The target is a helix-turn-helix domain-containing protein from Paenibacillus, or possibly one domain of it: MQTDIGQPELQSLLLLMYRNFPDVVNIDQLCVMLGNISTKTAYKLLQAERIQHFKIGRIYKIPKIYIIEYLATVINGTSPSSFHTLPH

The starting binder is an antibody Fv: VH: EVKLVESGGGLVQPGGSRKLSCAASGFTFDDYNMAWVRQAPGKGPEWVAFIGYGGSAKYYADTVTGRFTISRENAKNTLYLEMSSLRSEDTAMYYCARKLGRSGLRGPLDYWGQGTSVTVSS VL: DVVMTQTPLSLPVSLGDQASISCRSSQSLLFFFGTNYLHWYLQKPGQSPKLLIYKASNRFSGVPDRFSGSGSGTDFTLKISRVEAEDLGVYFCSQSLYSPWTFGGGTKLEIK

This is the structural model for those sequences.
């Protein structure tokens, strides 16, 4: 079930909520922003392409706007990334 | 110049198997997410499979799940599609394509290969 | 699945004409930060598709400025201000917001 919160309102709320984070964050900051999740969980999200990012060498760099996009999909129940299960 | 070259197509009987390859050049292959898209004659394209740049994120269309496996060898700049249990509905031109942007699932396919034809005769 | 409906199926034109192609999606393609995940491709005869317009209105590298995209949500338009012979072929819209990614059935731009 999608929430009744409009996309511009949710976007504005999330931007305000995270205003003290830099525009591009590292893995530890991502963990904090996602509710103090483990680094293992954060890496799994990045490796599954659930959060758009880039790397410099081996270091993940995550633009804040892509973290906000991810959170918005979770809050709204939108599933743009609901692809089928991975074979192993 | 970005270049994607598919190979491995051909005529196959129903229930058969086929492995497609896509050779990439002109860009840093292991920075990009890739996809396979197919197109039956006279129809629009149909997305088949997606793979993340590291090779661990893999996603499939319902029509091929369990029968097709996408993979990549970044050291060889090569993308693969293993197809099994082939059906007449799988008859199409198969394209290798690069996703615009270096990560994430959303975005267009900015470069496509020329395709390799797979025909499943009944 | 998100259904992409293109009209017309065939668009005969004279060279130099303006052309307009419509794409309608069964769900809104507007996402956060004002982004529409709607893309346009041109497939010339005997060739693979080539990206023209991404995210509704952005021209891809090397695409002439006579091509423009507009629209938001469920209704999108590709316009060609002056059709040239190299523009002939089949145009496809596509969405990349929802799994599975889906494409329209195409609009064939052809000479009268």
């Amino acid at each position: 079930m999608q929430t009744d919160i409009g996309q511009p309102e949710l976007q504005s709320l999330l931007l305000l909520m995270y205003r003290n984070f830099p525009d591009v964050v590292n893995i530890d900051q991502l963990c904090v922003m996602l509710g103090n999740i483990s680094t293992k969980t954060a890496y799994k999200l990045l490796q599954a392409e659930r959060i758009q990012h880039f790397k410099i060498g081996r270091i993940y760099k995550i633009p804040k706007i892509y973290i906000i996009e991810y959170l918005a999909t979770v809050i709204n129940g939108t599933s743009p990334s609901s692809f089928h299960t991975l074979p192993h | 110049e970005v270049k994607l070259v598919e190979s491995g197509g051909g005529l196959v009987q129903p229930g058969g198997s086929r492995k497609l390859s896509c050779a990439a050049s002109g860009f840093t292959f292991d920075d990009y997410n890739m996809a396979w898209v197919r197109q039956a004659p006279g129809k629009g394209p149909e997305w088949v499979a997606f793979i993340g740049y590291g090779g661990s994120a893999k996603y499939y269309a319902d029509t091929v799940t369990g029968r097709f496996t996408i993979s990549r060898e970044n050291a060889k700049n090569t993308l693969y599609l293993e197809m099994s249990s082939l059906r007449s509905e799988d008859t199409a031109m198969y394209y290798c394509a690069r996703k615009l942007g270096r990560s994430g699932l959303r975005g267009p396919l900015d470069y496509w290969g020329q395709g390799t034809s797979v025909t499943v005769s009944s | 699945d998100v259904v992409m409906t293109q009209t017309p199926l065939s668009l005969p034109v004279s060279l130099g004409d303006q052309a307009s192609i419509s794409c309608r999606s069964s769900q809104s393609l507007l996402f956060f930060f004002g982004t529409n995940y709607l893309h346009w491709y041109l497939q010339k005869p005997g060739q693979s598709p080539k990206l023209l317009i991404y995210k509704a209105s952005n021209r891809f590298s090397g695409v002439p400025d006579r091509f423009s995209g507009s629209g938001s949500g469920t209704d999108f338009t590709l316009k060609i201000s002056r059709v040239e012979a190299e523009d002939l072929g089949v145009y496809f819209c596509s969405q990349s917001l929802y799994s599975p990614w889906t494409f329209g059935g195409g609009t064939k731009l052809e000479i009268k």

Heavy-chain residues carry the prefix H:, light-chain residues L:, and target residues none. Numbering runs sequentially along each chain. Every structure and every change in binding described here comes from computation, and none has been measured.

In the starting model, the heavy chain gathers around the target's E49 and H53, in loops, and the neighboring helical residue A48. CDR-L1 lies against a helical face that includes Q7, Q11, I65, I68, E69 and A72. Both chains meet F83, on the loop near the target's C-terminus. Each step is compared with the parent, the best design up to that point.

What happens when H:S56L is combined with L:F33H? H:S56 in CDR-H2 only grazes Q47, while L:F33 in CDR-L1 rests against Q11, I65, I68 and E69 and makes a backbone hydrogen bond to Q11. The pair underperforms in silico, and the starting design remains the parent. The variant has no reliable placement on the target. A smaller, more polar histidine may cover the two isoleucines poorly, though the substitutions cannot be judged separately.

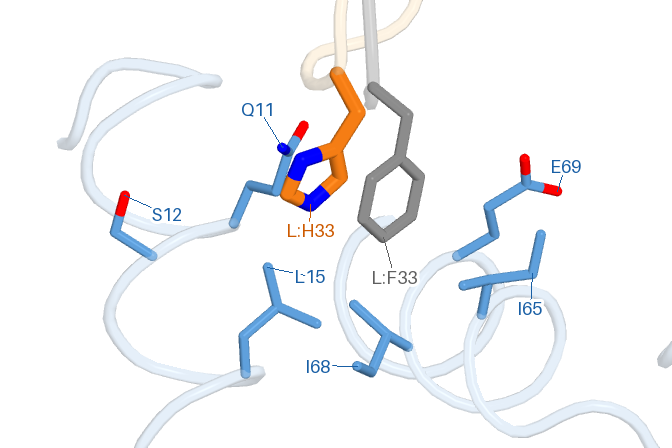
L:F33H, overlaid on the parent's pose near Q11, I65, I68 and E69, with the old side chain in gray, the new one in orange and target residues in blue. These views use one predicted model apiece and draw its polar contacts as dashes; only those that persist from model to model count as bonds in the text.

How does H:N33Y fare? The asparagine, in CDR-H1, hydrogen-bonds to E49. This substitution is predicted to destabilize the complex severely and is dropped. No trustworthy pose emerges, but a rigid aromatic ring plausibly cannot fit here while still offering a donor to the glutamate.

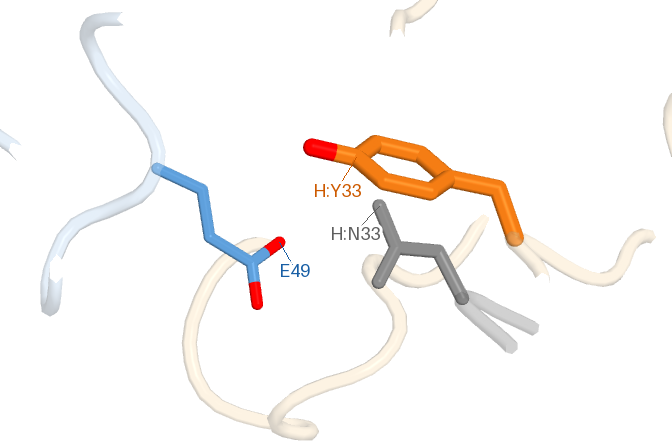
H:N33Y beside E49.

What about changing CDR-L1 with L:L30G, L:F31H and L:Y37F? L:F31 lies against E69 and T73, while L:L30 brushes Q7 and L:Y37 brushes E69. The trio is expected to hurt, so the parent stays. The binding geometry is uncertain. Replacing the phenylalanine may cost packing against the helix, and glycine may loosen the loop, but no single substitution can be blamed.

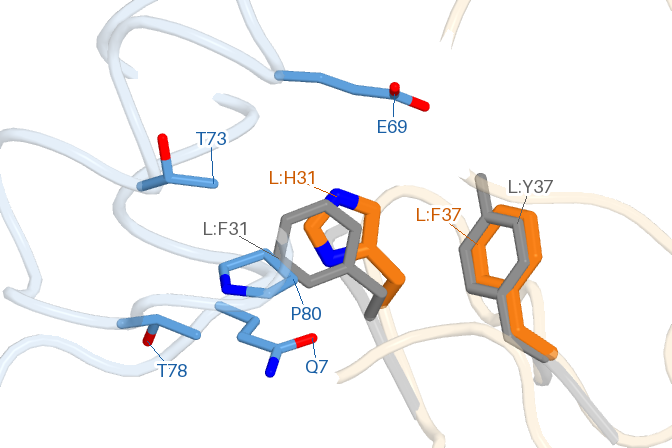
L:F31H and L:Y37F, overlaid on the parent's pose near E69, T73 and P80.

What does H:G104S do in CDR-H3? The glycine hydrogen-bonds to E49 through its backbone. Serine is computed to be unfavorable and is set aside, with no dependable pose to inspect. Glycine allows backbone angles and close approaches that other residues resist, and this loop may rely on that freedom.

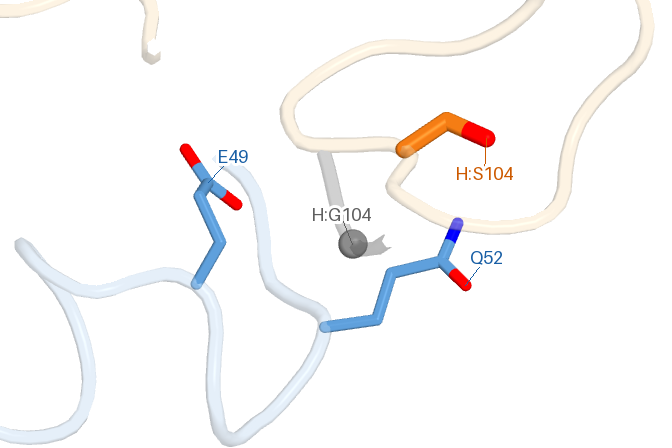
H:G104S near E49 and Q52.

What comes of H:Y53R, H:S103L and L:L97V together? H:Y53 in CDR-H2 sits against E49, H53 and K55 and hydrogen-bonds to H53. H:S103 in CDR-H3 touches H53 and forms hydrogen bonds with Q52 and the H53 backbone, and L:L97 in CDR-L3 leans on P80. The combination underperforms in silico and is not kept. Its placement is unresolved. Losing the tyrosine ring and the serine hydroxyl could undo the contacts around H53, and arginine may be repelled by K55.

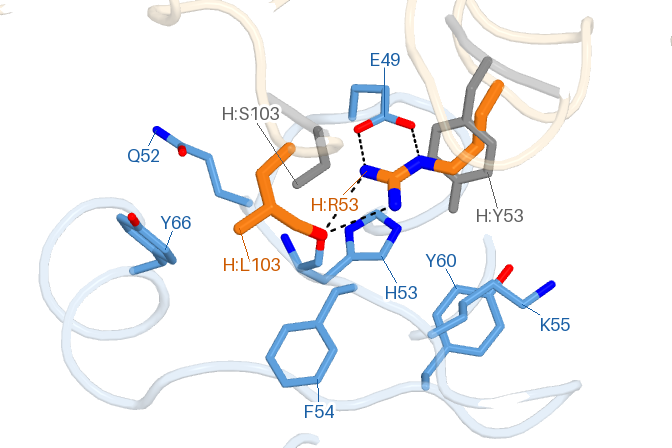
H:Y53R and H:S103L near E49, Q52, H53 and K55.

Does L:Y98H make a difference? This CDR-L3 tyrosine only skims T78, S79 and P80. Predicted binding is essentially unchanged, and the parent is retained. The histidine makes no persistent contact with the target, which suggests the tyrosine contributes little in this pose.

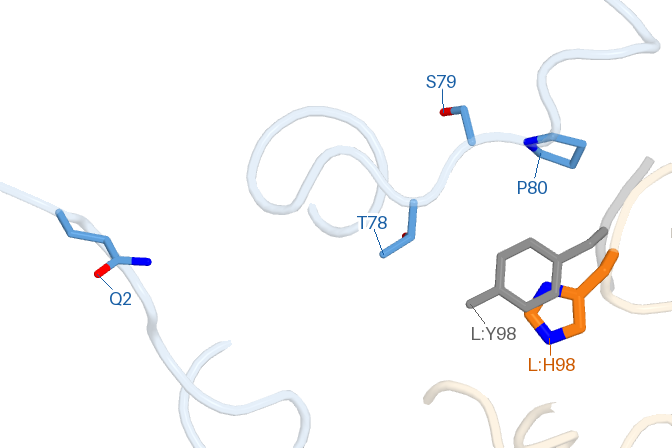
L:Y98H near T78, S79 and P80.

How does the complex respond to H:A57L? The alanine, in CDR-H2, nestles against A48. Leucine is computed to be strongly unfavorable and is discarded. The model cannot settle on a pose. Two alanines in contact imply a close approach, so a branched side chain probably pushes the surfaces apart.

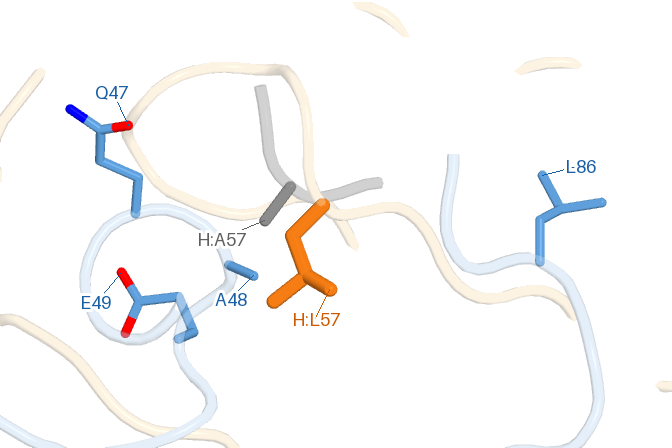
H:A57L near Q47, A48 and E49.

And L:L30F on its own? The CDR-L1 leucine makes only glancing contact with Q7. The step comes out about level with the parent in silico and is not adopted. Phenylalanine grazes Q7 just as lightly, while L:F31 loses contact with T73 and L:S99 with S82. The position seems too peripheral for a ring to find much to cover.

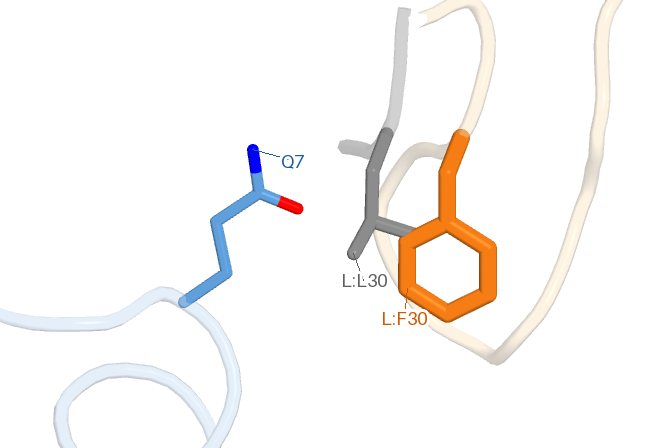
L:L30F beside Q7.

What is the effect of H:N33F with H:Y59R? H:N33 hydrogen-bonds to E49, and H:Y59 in CDR-H2 bonds to the A48 backbone and lies against F83. The pair is expected to hurt badly, leaving the parent in place. No reliable pose is found. Phenylalanine has no side-chain donor for E49, and the result echoes H:N33Y, so a ring at H:33 may be explanation enough. The arginine's share is unknown.

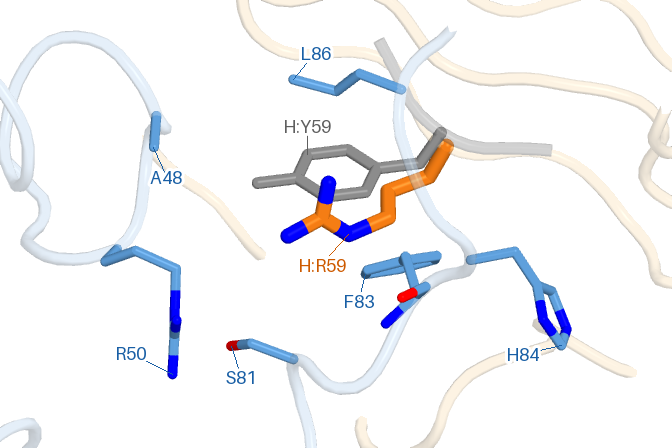
H:Y59R, overlaid on the parent's pose near A48, R50 and F83.

What does the added hydroxyl of L:F32Y do? The CDR-L1 phenylalanine rests on Q7 and A72, and its backbone hydrogen-bonds to Q7. The substitution is predicted to stabilize the complex, and this variant becomes the parent. Tyrosine keeps the packing on Q7 and A72 and gains a hydrogen bond to N76, though the backbone bond to Q7 is no longer seen. The likely benefit is that the ring keeps its seat while its tip reaches a polar partner on the helix.

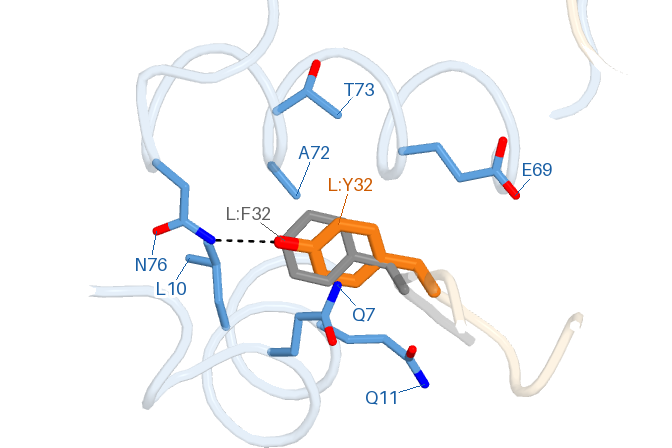
L:F32Y near Q7, A72 and N76.

How do H:F50L and H:Y59P fare in CDR-H2? In the new parent, H:F50 just brushes E49, while H:Y59 bonds to the A48 backbone and lies against F83 and L86. The step is computed to be unfavorable and is not carried forward. Neither new residue holds a lasting contact with the target. H:S56 gains a hydrogen bond to the Q47 backbone and H:A57 meets E49, but H:R106 loses its salt bridge to E69. Removing both rings probably costs packing, and proline may also distort the local backbone.

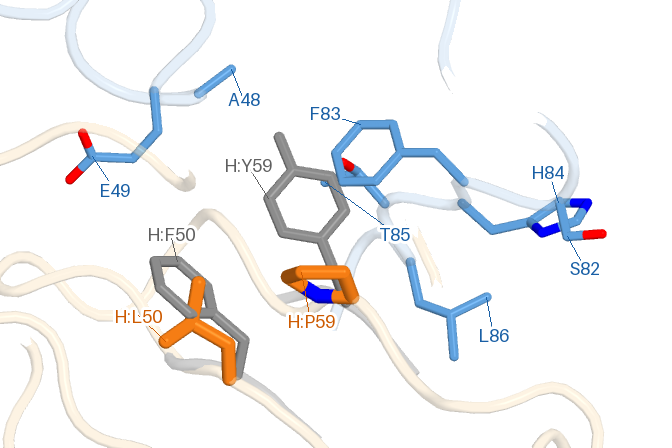
H:Y59P and H:F50L near A48, E49, F83 and L86.

What if L:Y32F is paired with L:F33S? L:Y32 covers Q7 and A72 and bonds to N76. L:F33 contacts Q11, L15, I65, I68 and E69, with its backbone bonded to Q11. This variant underperforms by a wide margin in silico, and the parent stands. It has no credible pose. The reversion gives up the hydroxyl that helped earlier, but the larger cost is probably serine leaving a hydrophobic patch uncovered, in keeping with the step containing L:F33H.

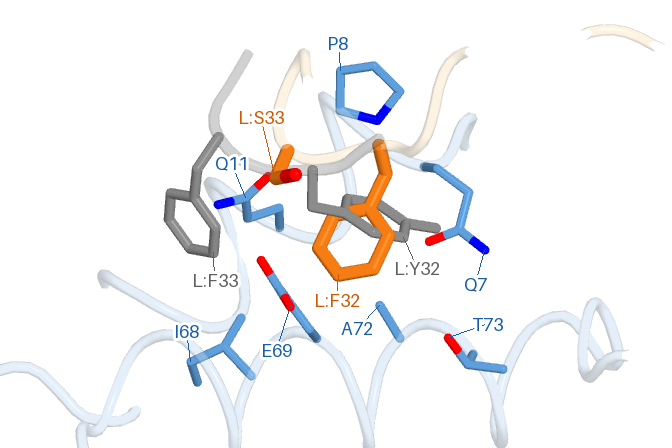
L:Y32F and L:F33S near Q7, Q11, I68, E69 and A72.

Where do H:S56Y and L:S99E lead? H:S56 only grazes Q47, and in this parent L:S99 of CDR-L3 has no persistent target contact. Together they outperform the parent in silico, and both are carried forward. The tyrosine settles against Q47, and the glutamate forms a salt bridge with R50 and touches F83. H:N33 also gains packing on E49 and H:Y59 a hydrogen bond to R50, while the H:R106 bridge to E69 is lost. Longer side chains seem to span gaps that the serines leave open, though their separate contributions are unknown.

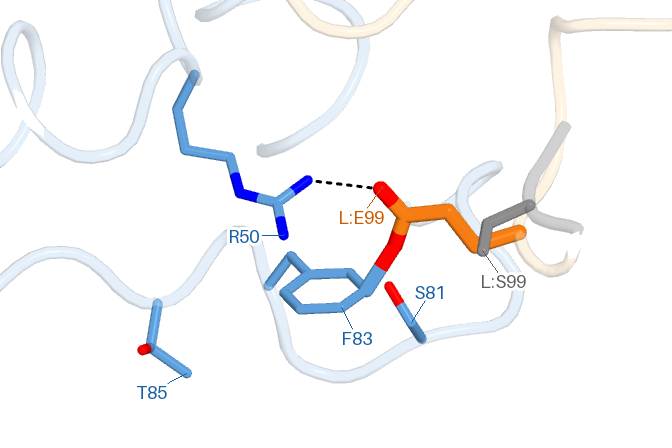
L:S99E near R50, S81 and F83.

What changes with H:R102V? This CDR-H3 arginine has only a light touch on H53. The substitution is computed to be roughly neutral, so the parent is unchanged. Valine rests against F54, on a target strand. That is a reasonable hydrophobic pairing, but it seems to do no more than make up for the arginine.

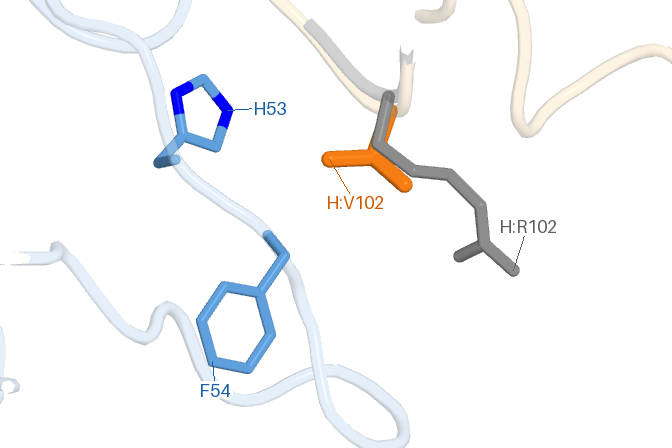
H:R102V near H53 and F54.

What happens when H:N33R and H:G54D accompany H:R102V? H:N33 touches and hydrogen-bonds to E49, H:G54 in CDR-H2 has no lasting contact, and H:R102 brushes H53. The set is predicted to stabilize the complex, and the variant becomes the parent.

The arginine forms a salt bridge with E49 and hydrogen-bonds to both the side chain and backbone of H53. The aspartate bonds to Q47, and the valine again meets F54. The pose shifts, bringing H:D31 against K55, I56 and the G57 backbone, while H:Y53 leaves E49 and H:Y59 loses its bonds to A48 and R50. Since valine alone is neutral, the gain probably involves one or both of the other substitutions. Unlike the rings tried at H:33, arginine is flexible and complements the charge of E49.

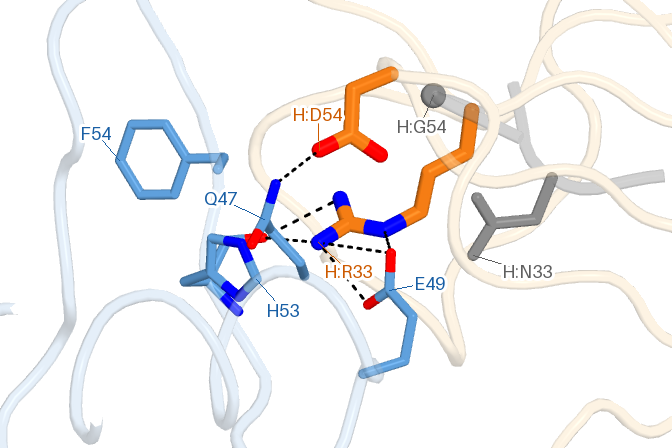
H:N33R and H:G54D near Q47, E49 and H53.

What is the result of H:D31W with H:G104N? H:D31 in CDR-H1 now lies against K55 and I56 and bonds to the backbones of G57 and R58, while H:G104 skims Q52 and H53. The pair is predicted to destabilize the complex greatly and is rejected. Tryptophan finds no steady contact, and asparagine only grazes Q52 and Y66. H:F50 and H:L105 lose F83, and H:Y53 loses Y60, although H:Y59 regains the A48 backbone and H:S103 meets H53 and F54. The aspartate probably suits this basic stretch better than a bulky ring does, and the earlier H:G104S result suggests that replacing the glycine adds to the cost.

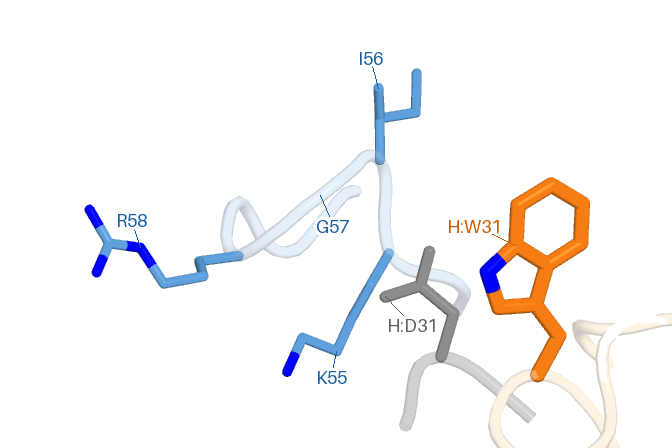
H:D31W near K55, I56, G57 and R58.

The best design overall carries H:N33R, H:G54D, H:S56Y, H:R102V, L:F32Y and L:S99E. It far outperforms the starting design in silico, and its interface is modelled with confidence: VH: EVKLVESGGGLVQPGGSRKLSCAASGFTFDDYRMAWVRQAPGKGPEWVAFIGYDGYAKYYADTVTGRFTISRENAKNTLYLEMSSLRSEDTAMYYCARKLGVSGLRGPLDYWGQGTSVTVSS VL: DVVMTQTPLSLPVSLGDQASISCRSSQSLLFYFGTNYLHWYLQKPGQSPKLLIYKASNRFSGVPDRFSGSGSGTDFTLKISRVEAEDLGVYFCSQSLYEPWTFGGGTKLEIK

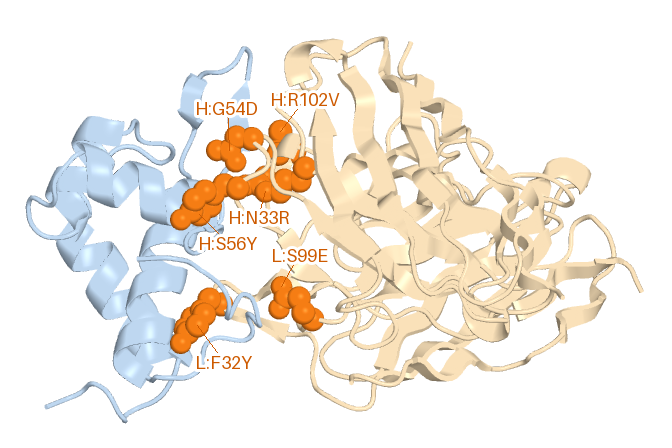
The whole final complex, with the target in pale blue, the binder in pale orange and side chains that differ from the start as orange spheres.

So what does this target want from a binder? Around E49 and H53, the predictions favor a flexible, positively charged donor at H:33, with H:Y53 alongside. Acidic residues at H:30 and H:31 suit the stretch from K55 to R58, and H:D54 and H:Y56 give Q47 a hydrogen-bond partner and a ring. On the helical face, the predictions favor aromatics: L:F31 against E69 and T73, L:Y32 reaching N76, and L:F33 covering L15, I65 and I68. F83 is met by H:F50, H:Y59, H:L105 and L:E99, whose salt bridge to R50 is not seen in the final model. There, H:R106 again pairs with E69. Several of these preferences rest on modelled contacts or combined substitutions.

The clearest things to avoid, by these predictions, are an aromatic ring at H:33, added bulk at H:57 and replacement of H:G104. Combined steps also argue against small or polar residues at L:33 and against giving up H:D31 or H:Y59. The single substitutions tried at L:30, L:98 and H:102 are expected to matter little.